# Designing a minibinder against a Spirochaetales anti-sigma factor antagonist

A serine at the start of a helix, just after an aspartate, offered both side-chain and backbone hydrogen bonds at this otherwise largely hydrophobic site. The target was an anti-sigma factor antagonist from Spirochaetales, or possibly one domain of it, and the binder was a helical protein of 65 residues.

Target sequence: METKDMMDTIHGWYTLEISGDLDLYSAQELLKKTLEILQQRITHFHIDCSRVHYLDSSGVGTIIKTLQEAKARGIKMTFSGIQGTPRKVLSMANILPILTEATPPQVKQST

Starting binder: NPSAEERFERAFARFRPEYRAVKKVDPEEARRLLEWFFRRLLEVLEKNPSDPLRRALGRFLLEIY

In silico complex, binder last:
Amino acid sequence: METKDMMDTIHGWYTLEISGDLDLYSAQELLKKTLEILQQRITHFHIDCSRVHYLDSSGVGTIIKTLQEAKARGIKMTFSGIQGTPRKVLSMANILPILTEATPPQVKQST
Amino acid sequence: NPSAEERFERAFARFRPEYRAVKKVDPEEARRLLEWFFRRLLEVLEKNPSDPLRRALGRFLLEIY
């Protein structure tokens, strides 16, 4: 599992793109990273899941714990790119309805 | 016949103390047990889609985490 991040200091947004599988080991590392991100002075935390291909109970648990911490800190969370098997798992587990889906924040367009 | 949701709640009631006991002495085994239980419940939902079962699983996940 790999991550790529971007901070918009003007609007207080933090965007995290995740790639690969969210299983036991990668879910633990992701949780550590998301909890560290949520300690920053941000108002919005966006997670881009467009390259996530697998999700197990550990991955669901990481999402839940991250949401709980964001709520405790008053940080709004949004998600994008939830598709394929991860979307099916989240829907079947009735977790998908508590995820706010939005378009990823855009960086300044290069021309 | 008990509702699908009641069957899940009884399964949770049996699983929860076992999971907690195992977690105290072998956290990695507890994790394997939770993944097995989670996958079992997803298999039931896939074969027998049911909003009451989905809601029960969601409540369980929010509780266990």
């Amino acid at each position: 599992m790999e991550t790529k991040d971007m901070m918009d200091t003007i609007h207080g947004w933090y965007t995290l793109e995740i790639s690969g599988d969210l299983d036991l080991y990668s879910a633990q590392e992701l949780l550590k990273k998301t909890l560290e991100i949520l300690q920053q002075r941000i108002t919005h935390f966006h997670i881009d899941c467009s390259r996530v291909h697998y999700l197990d109970s550990s991955g669901v648990g990481t999402i839940i714990k991250t949401l709980q911490e964001a709520k405790a800190r008053g940080i709004k969370m949004t998600f994008s790119g939830i598709q394929g098997t991860p979307r099916k798992v989240l829907s079947m587990a009735n977790i998908l309805p508590i995820l706010t889906e939005a378009t990823p924040p855009q960086v300044k367009q290069s021309t | 016949n008990p509702s699908a949701e009641e069957r899940f709640e009884r399964a949770f009631a049996r699983f929860r103390p076992e999971y907690r006991a195992v977690k105290k002495v072998d956290p990695e085994e507890a994790r394997r047990l939770l993944e097995w239980f989670f996958r079992r419940l997803l298999e039931v939902l896939e074969k027998n889609p049911s909003d009451p079962l989905r809601r029960a699983l969601g409540r369980f996940l929010l509780e266990i985490y």

All structures and outcomes here came from computation, and none from experiment. Each step edited the best design so far, called the parent sequence, and was compared with it.

## The margins of the interface

Introducing glutamate 46 to serine and leucine 57 to asparagine into the binder lowered its predicted affinity. Glu46 had formed a salt bridge with the target's Lys88, and Leu57 had rested on the target's Ala93. The variant could not be placed reliably, and losing either the charge pair or the hydrophobic contact may have been responsible.

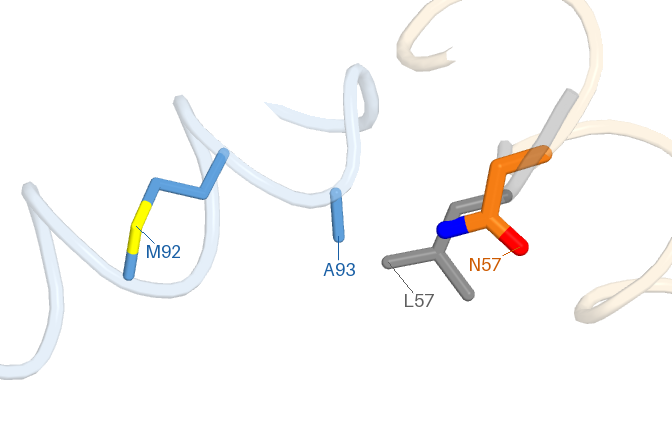
Leucine 57 to asparagine, overlaid on the parent's pose near the target's Met92 and Ala93, with the old side chain gray, the new one orange and target residues blue. Only one of the repeated predictions is pictured each time, with dashes for its possible hydrogen bonds; some don't hold up in repeat predictions, and the text doesn't count them.

Given asparagine 48 to histidine, the model expected improved binding. Neither side chain at this loop position touched the target consistently, so the contacts offered no direct explanation. Elsewhere, the binder's Arg31 gained packing on the target's Gln28, among other shifts. His48 was carried forward.

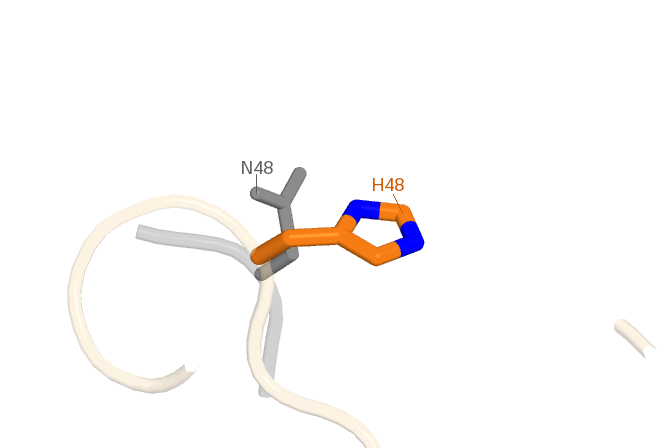
Asparagine 48 to histidine, with no target residue near enough to draw.

The tyrosine 65 to phenylalanine variant was judged a better binder in the prediction. Both rings, at the binder's C-terminus, lay against the target's Gly61, Ile64 and Lys65. Removing the hydroxyl cost a hydrogen bond to the target's Ser57 backbone, suggesting that ring packing mattered more. Phe65 joined the parent sequence.

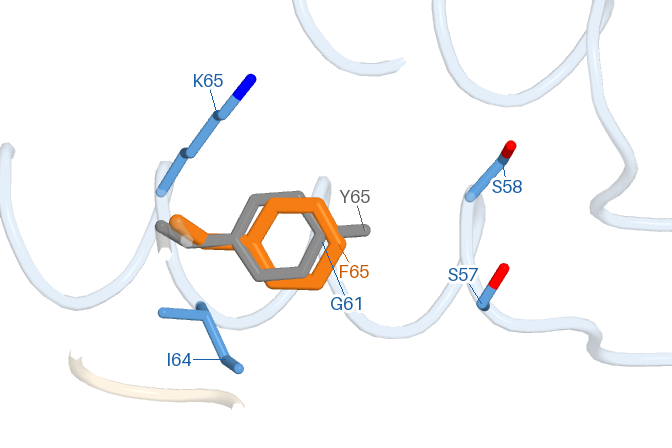
Tyrosine 65 to phenylalanine, beside the target's Ser57, Gly61, Ile64 and Lys65.

## Around the target's Asp56 and Ser57

In the glutamate 35 to tyrosine variant, predicted recognition of the target was far poorer. Glu35, in the binder's second helix, had hydrogen-bonded to the target's Ser57 side chain and backbone, despite lying near the like-charged Asp56. No dependable binding mode emerged, perhaps because a bulky ring could not reproduce those bonds.

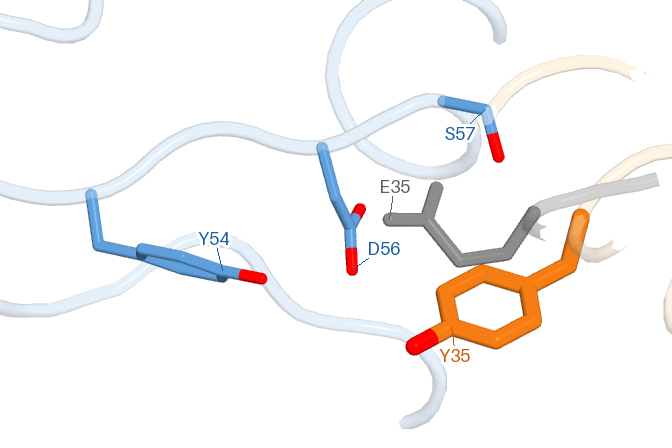
Glutamate 35 to tyrosine, beside the target's Tyr54, Asp56 and Ser57.

Introducing arginine 31 to leucine, glutamate 35 to tyrosine and arginine 55 to leucine sharply lowered predicted affinity and left the pose uncertain. Arg31 had packed against the target's Leu24 and hydrogen-bonded to its Gln28, while Arg55 only grazed its Asn94. Tyr35 had already fared badly alone, so little could be learned about the leucines.

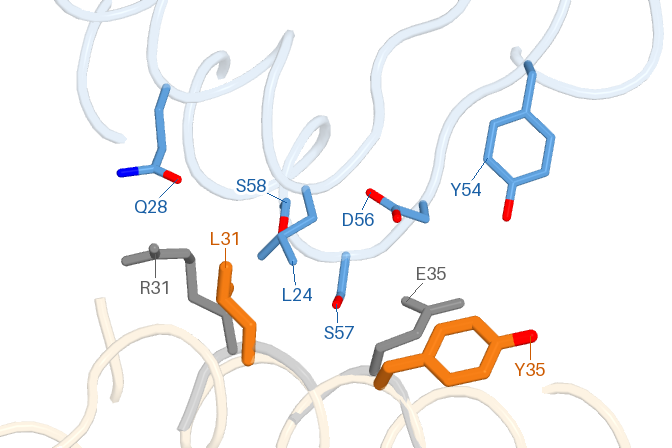
Glutamate 35 to tyrosine and arginine 31 to leucine, overlaid on the parent's pose near the target's Leu24, Gln28, Asp56 and Ser57.

Given glutamate 35 to arginine, phenylalanine 38 to asparagine and glutamate 46 to isoleucine, the model expected greatly diminished binding and settled on no clear pose. Phe38 had covered the target's Ser57, Val89 and Ala93, and Glu46 had leaned on its Met92. Arginine might have complemented the target's Asp56, but any benefit could have been masked by losing the ring or the Ser57 bonds.

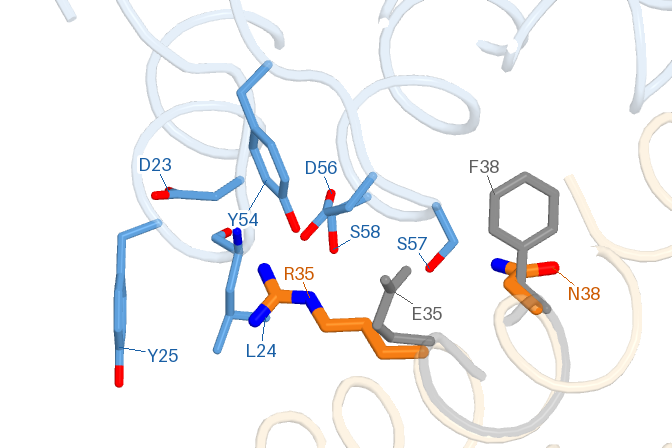
Phenylalanine 38 to asparagine and glutamate 35 to arginine, overlaid on the parent's pose near the target's Tyr54, Asp56 and Ser57.

The variant combining glutamate 35 to asparagine, leucine 45 to isoleucine and arginine 54 to lysine was predicted to bind better. Asn35 preserved the hydrogen bonds to the target's Ser57 without placing a negative charge beside Asp56. Ile45 and Lys54 still touched the target's Met92, although the lysine lost arginine's bonds to the Ser91 backbone and Asn94. Relief of repulsion was a plausible cause, but no edit was tested alone. All three were kept.

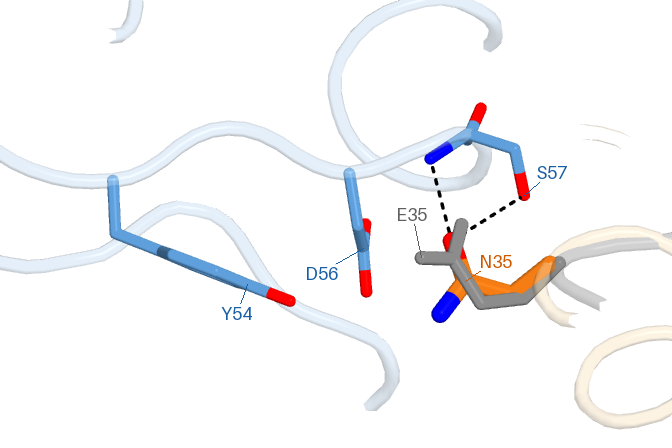
Glutamate 35 to asparagine, beside the target's Tyr54, Asp56 and Ser57.

## Along the binder's second and third helices

In the variant with arginine 31 to glutamate and leucine 61 to tyrosine, modelled recognition was far poorer, with no trustworthy pose. Glutamate could not donate a side-chain hydrogen bond to the target's Gln28 as arginine could. Leu61 had only brushed the target's Val60, Ile64, Ala93 and Ile95, but that nonpolar patch may not have accommodated a larger, hydroxyl-bearing ring.

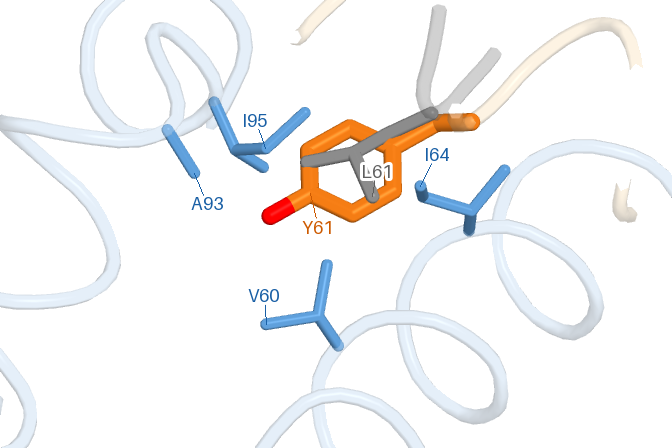
Leucine 61 to tyrosine, beside the target's Val60, Ile64, Ala93 and Ile95.

Introducing arginine 31 to histidine, arginine 39 to phenylalanine and arginine 55 to serine greatly reduced predicted affinity, and the placement became unreliable. The edits put at risk Arg31's hydrogen bond to the target's Gln28 and Arg39's to its Tyr54. Every replacement of Arg31 had accompanied a large loss, though always with other edits.

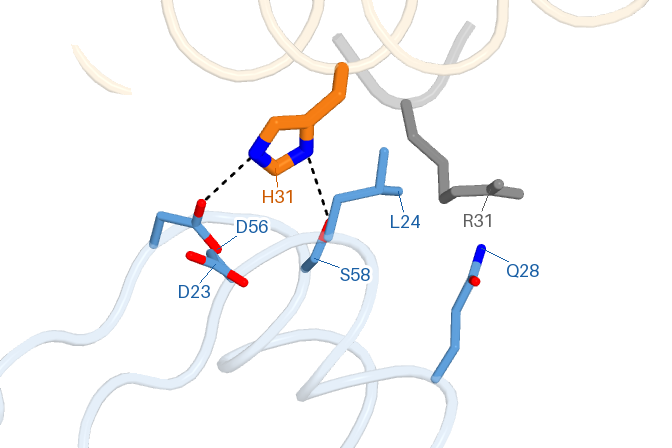
Arginine 31 to histidine, near the target's Leu24, Gln28 and Asp56.

Given isoleucine 45 to methionine, leucine 57 to isoleucine and leucine 62 to valine, the model expected much weaker binding and found no convincing arrangement. The original residues had met the target's Met92, Ala93 and Ile64, respectively. All remained hydrophobic, so shape probably mattered, and the new β-branched residues may also have strained the third helix.

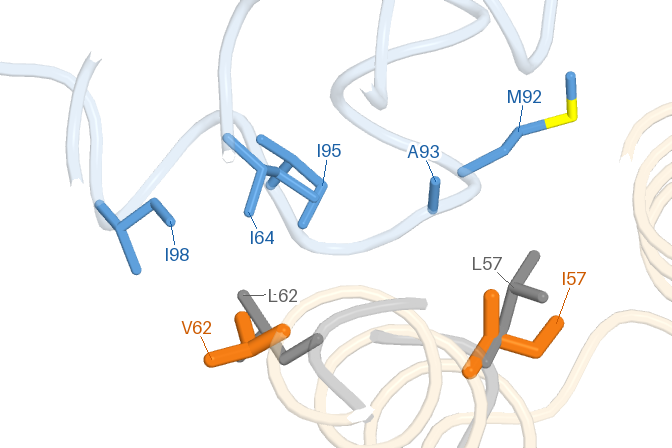
Leucine 62 to valine and leucine 57 to isoleucine, near the target's Ile64, Met92, Ala93 and Ile95.

The variant with glutamate 46 to serine and phenylalanine 65 to tryptophan was judged far worse in predicted binding, and its pose was doubtful. In the parent sequence, Glu46 only skimmed the target's Lys88 and Met92, whereas Phe65 lay against its Gly61, Ile64 and Lys65. The larger indole may have fitted poorly, but Ser46 had also appeared in an earlier losing variant.

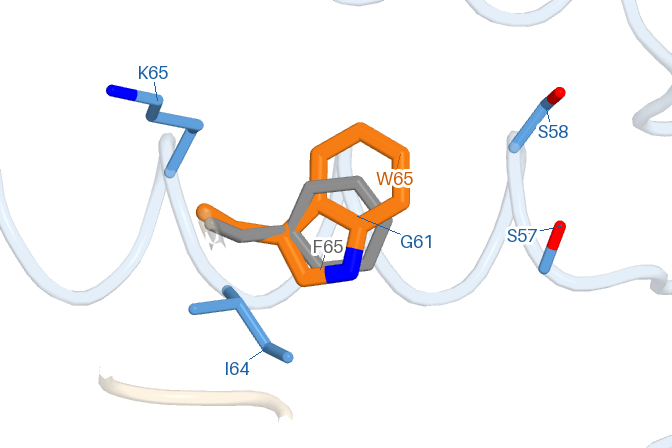
Phenylalanine 65 to tryptophan, beside the target's Gly61, Ile64 and Lys65.

In the glycine 58 to tryptophan variant, predicted recognition was far poorer. The binder's Gly58 had come close enough to the target's Ala93 for a hydrogen bond between backbones. The variant had no well-defined pose, plausibly because a large side chain blocked that approach.

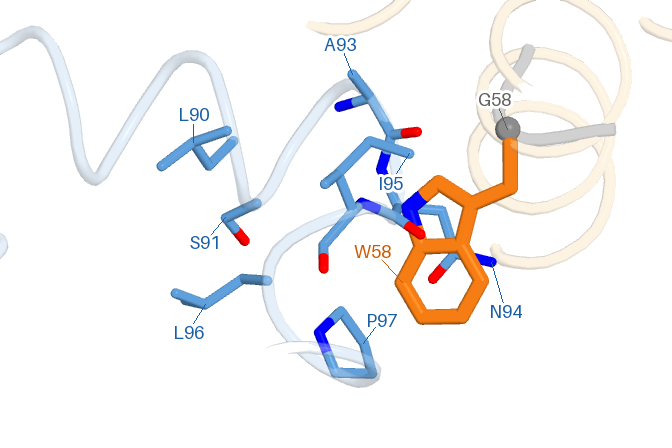
Glycine 58 to tryptophan, overlaid on the parent's pose near the target's Ala93, Asn94 and Ile95.

Introducing arginine 55 to glutamine, leucine 57 to tryptophan and leucine 61 to methionine caused a large drop in predicted affinity. Leu57 had packed on the target's Ala93, while Arg55 and Leu61 made only glancing contacts. Tryptophan may have crowded the interface, but with the pose unresolved and the edits combined, the cause remained open.

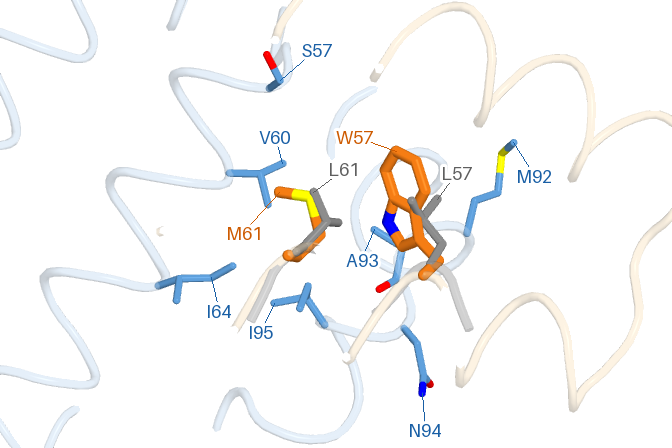
Leucine 61 to methionine and leucine 57 to tryptophan, near the target's Val60, Ile64, Met92 and Ala93.

## From the target's Tyr54 to Met92

Given arginine 39 to glutamine and glutamate 43 to alanine, the model expected improved binding. Gln39 gave up arginine's hydrogen bond to the target's Tyr54, only brushing Tyr54 and Asp56, and position 43 had no lasting contact either way. The binder's Asn35 gained packing on the target's Ser57, but the contacts did not clearly explain the improvement. Both edits were carried forward.

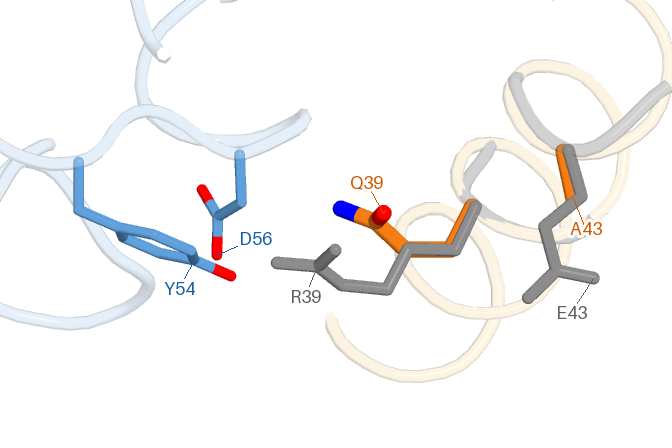
Arginine 39 to glutamine and glutamate 43 to alanine, with the target's Tyr54 and Asp56.

The variant with leucine 34 to histidine and leucine 42 to tyrosine was predicted to bind far worse and could not be positioned with confidence. Leu34 had been at the fringe of the target's Ser57, while Leu42 had nestled against its Val89 and Met92. Either more polar ring could have disturbed packing, at the interface or within the binder.

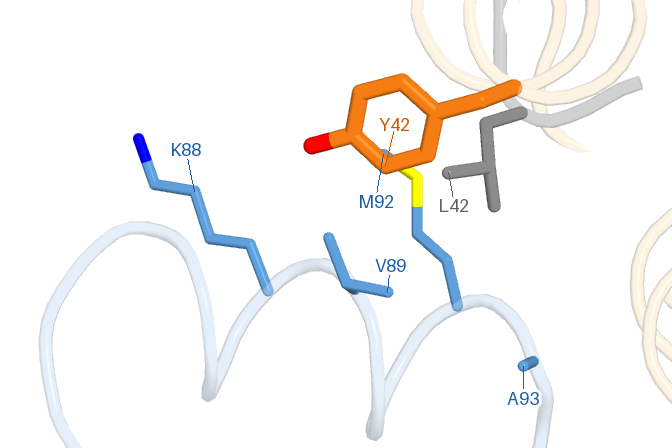
Leucine 42 to tyrosine, beside the target's Lys88, Val89, Met92 and Ala93.

In the leucine 42 to isoleucine variant, predicted recognition was about equal to that of the parent sequence. Isoleucine held on to the target's Met92 but lost Val89, suggesting some tolerance for a similarly sized aliphatic side chain. Leu42 was retained.

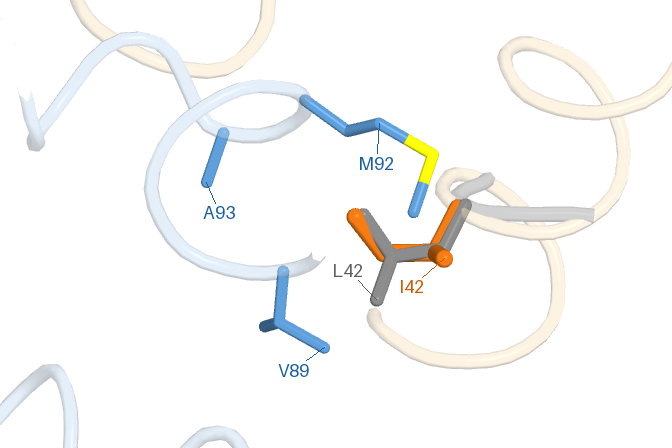
Leucine 42 to isoleucine, beside the target's Val89, Met92 and Ala93.

## What the target wants from a binder

The best design carried Asn35, Gln39, Ala43, Ile45, His48, Lys54 and Phe65. It was predicted to bind far better than the starting design, with a confidently modelled interface.

Final binder: NPSAEERFERAFARFRPEYRAVKKVDPEEARRLLNWFFQRLLAVIEKHPSDPLKRALGRFLLEIF

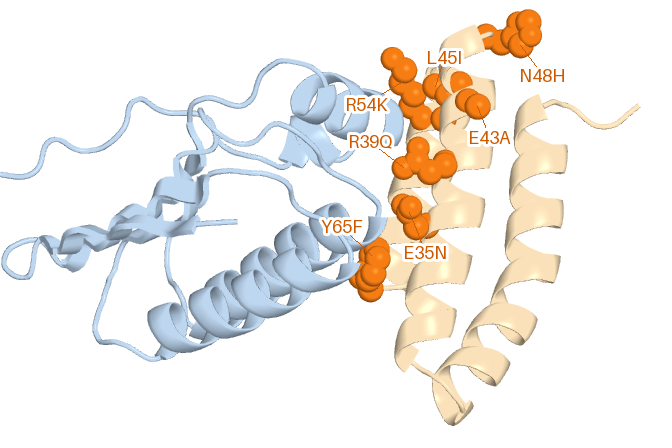
The final complex, with the target pale blue, the binder pale orange and side chains that differ from the start as orange spheres.

The predictions favored a compact, neutral hydrogen-bonding residue at binder position 35, facing the target's Asp56 and Ser57. Beside it, the binder's Phe38, Leu42, Ile45 and Leu57 covered the hydrophobic patch of Val89, Met92 and Ala93, while Gly58 allowed the backbones to meet. Leu62 and Phe65 covered the target's Ile64, with phenylalanine preferred to tyrosine at the terminus. At the edges, the binder's Glu28, Arg31 and Arg32 packed on Leu24 and hydrogen-bonded to Tyr25 or Gln28, and Glu46 paired with Lys88.

The clearest things to avoid, according to the predictions, were bulky rings at binder positions 35 and 58. Larger rings at 42, 57, 61 and 65, and replacements of Arg31, Phe38 or Glu46, also fared poorly, but only in combination with other edits.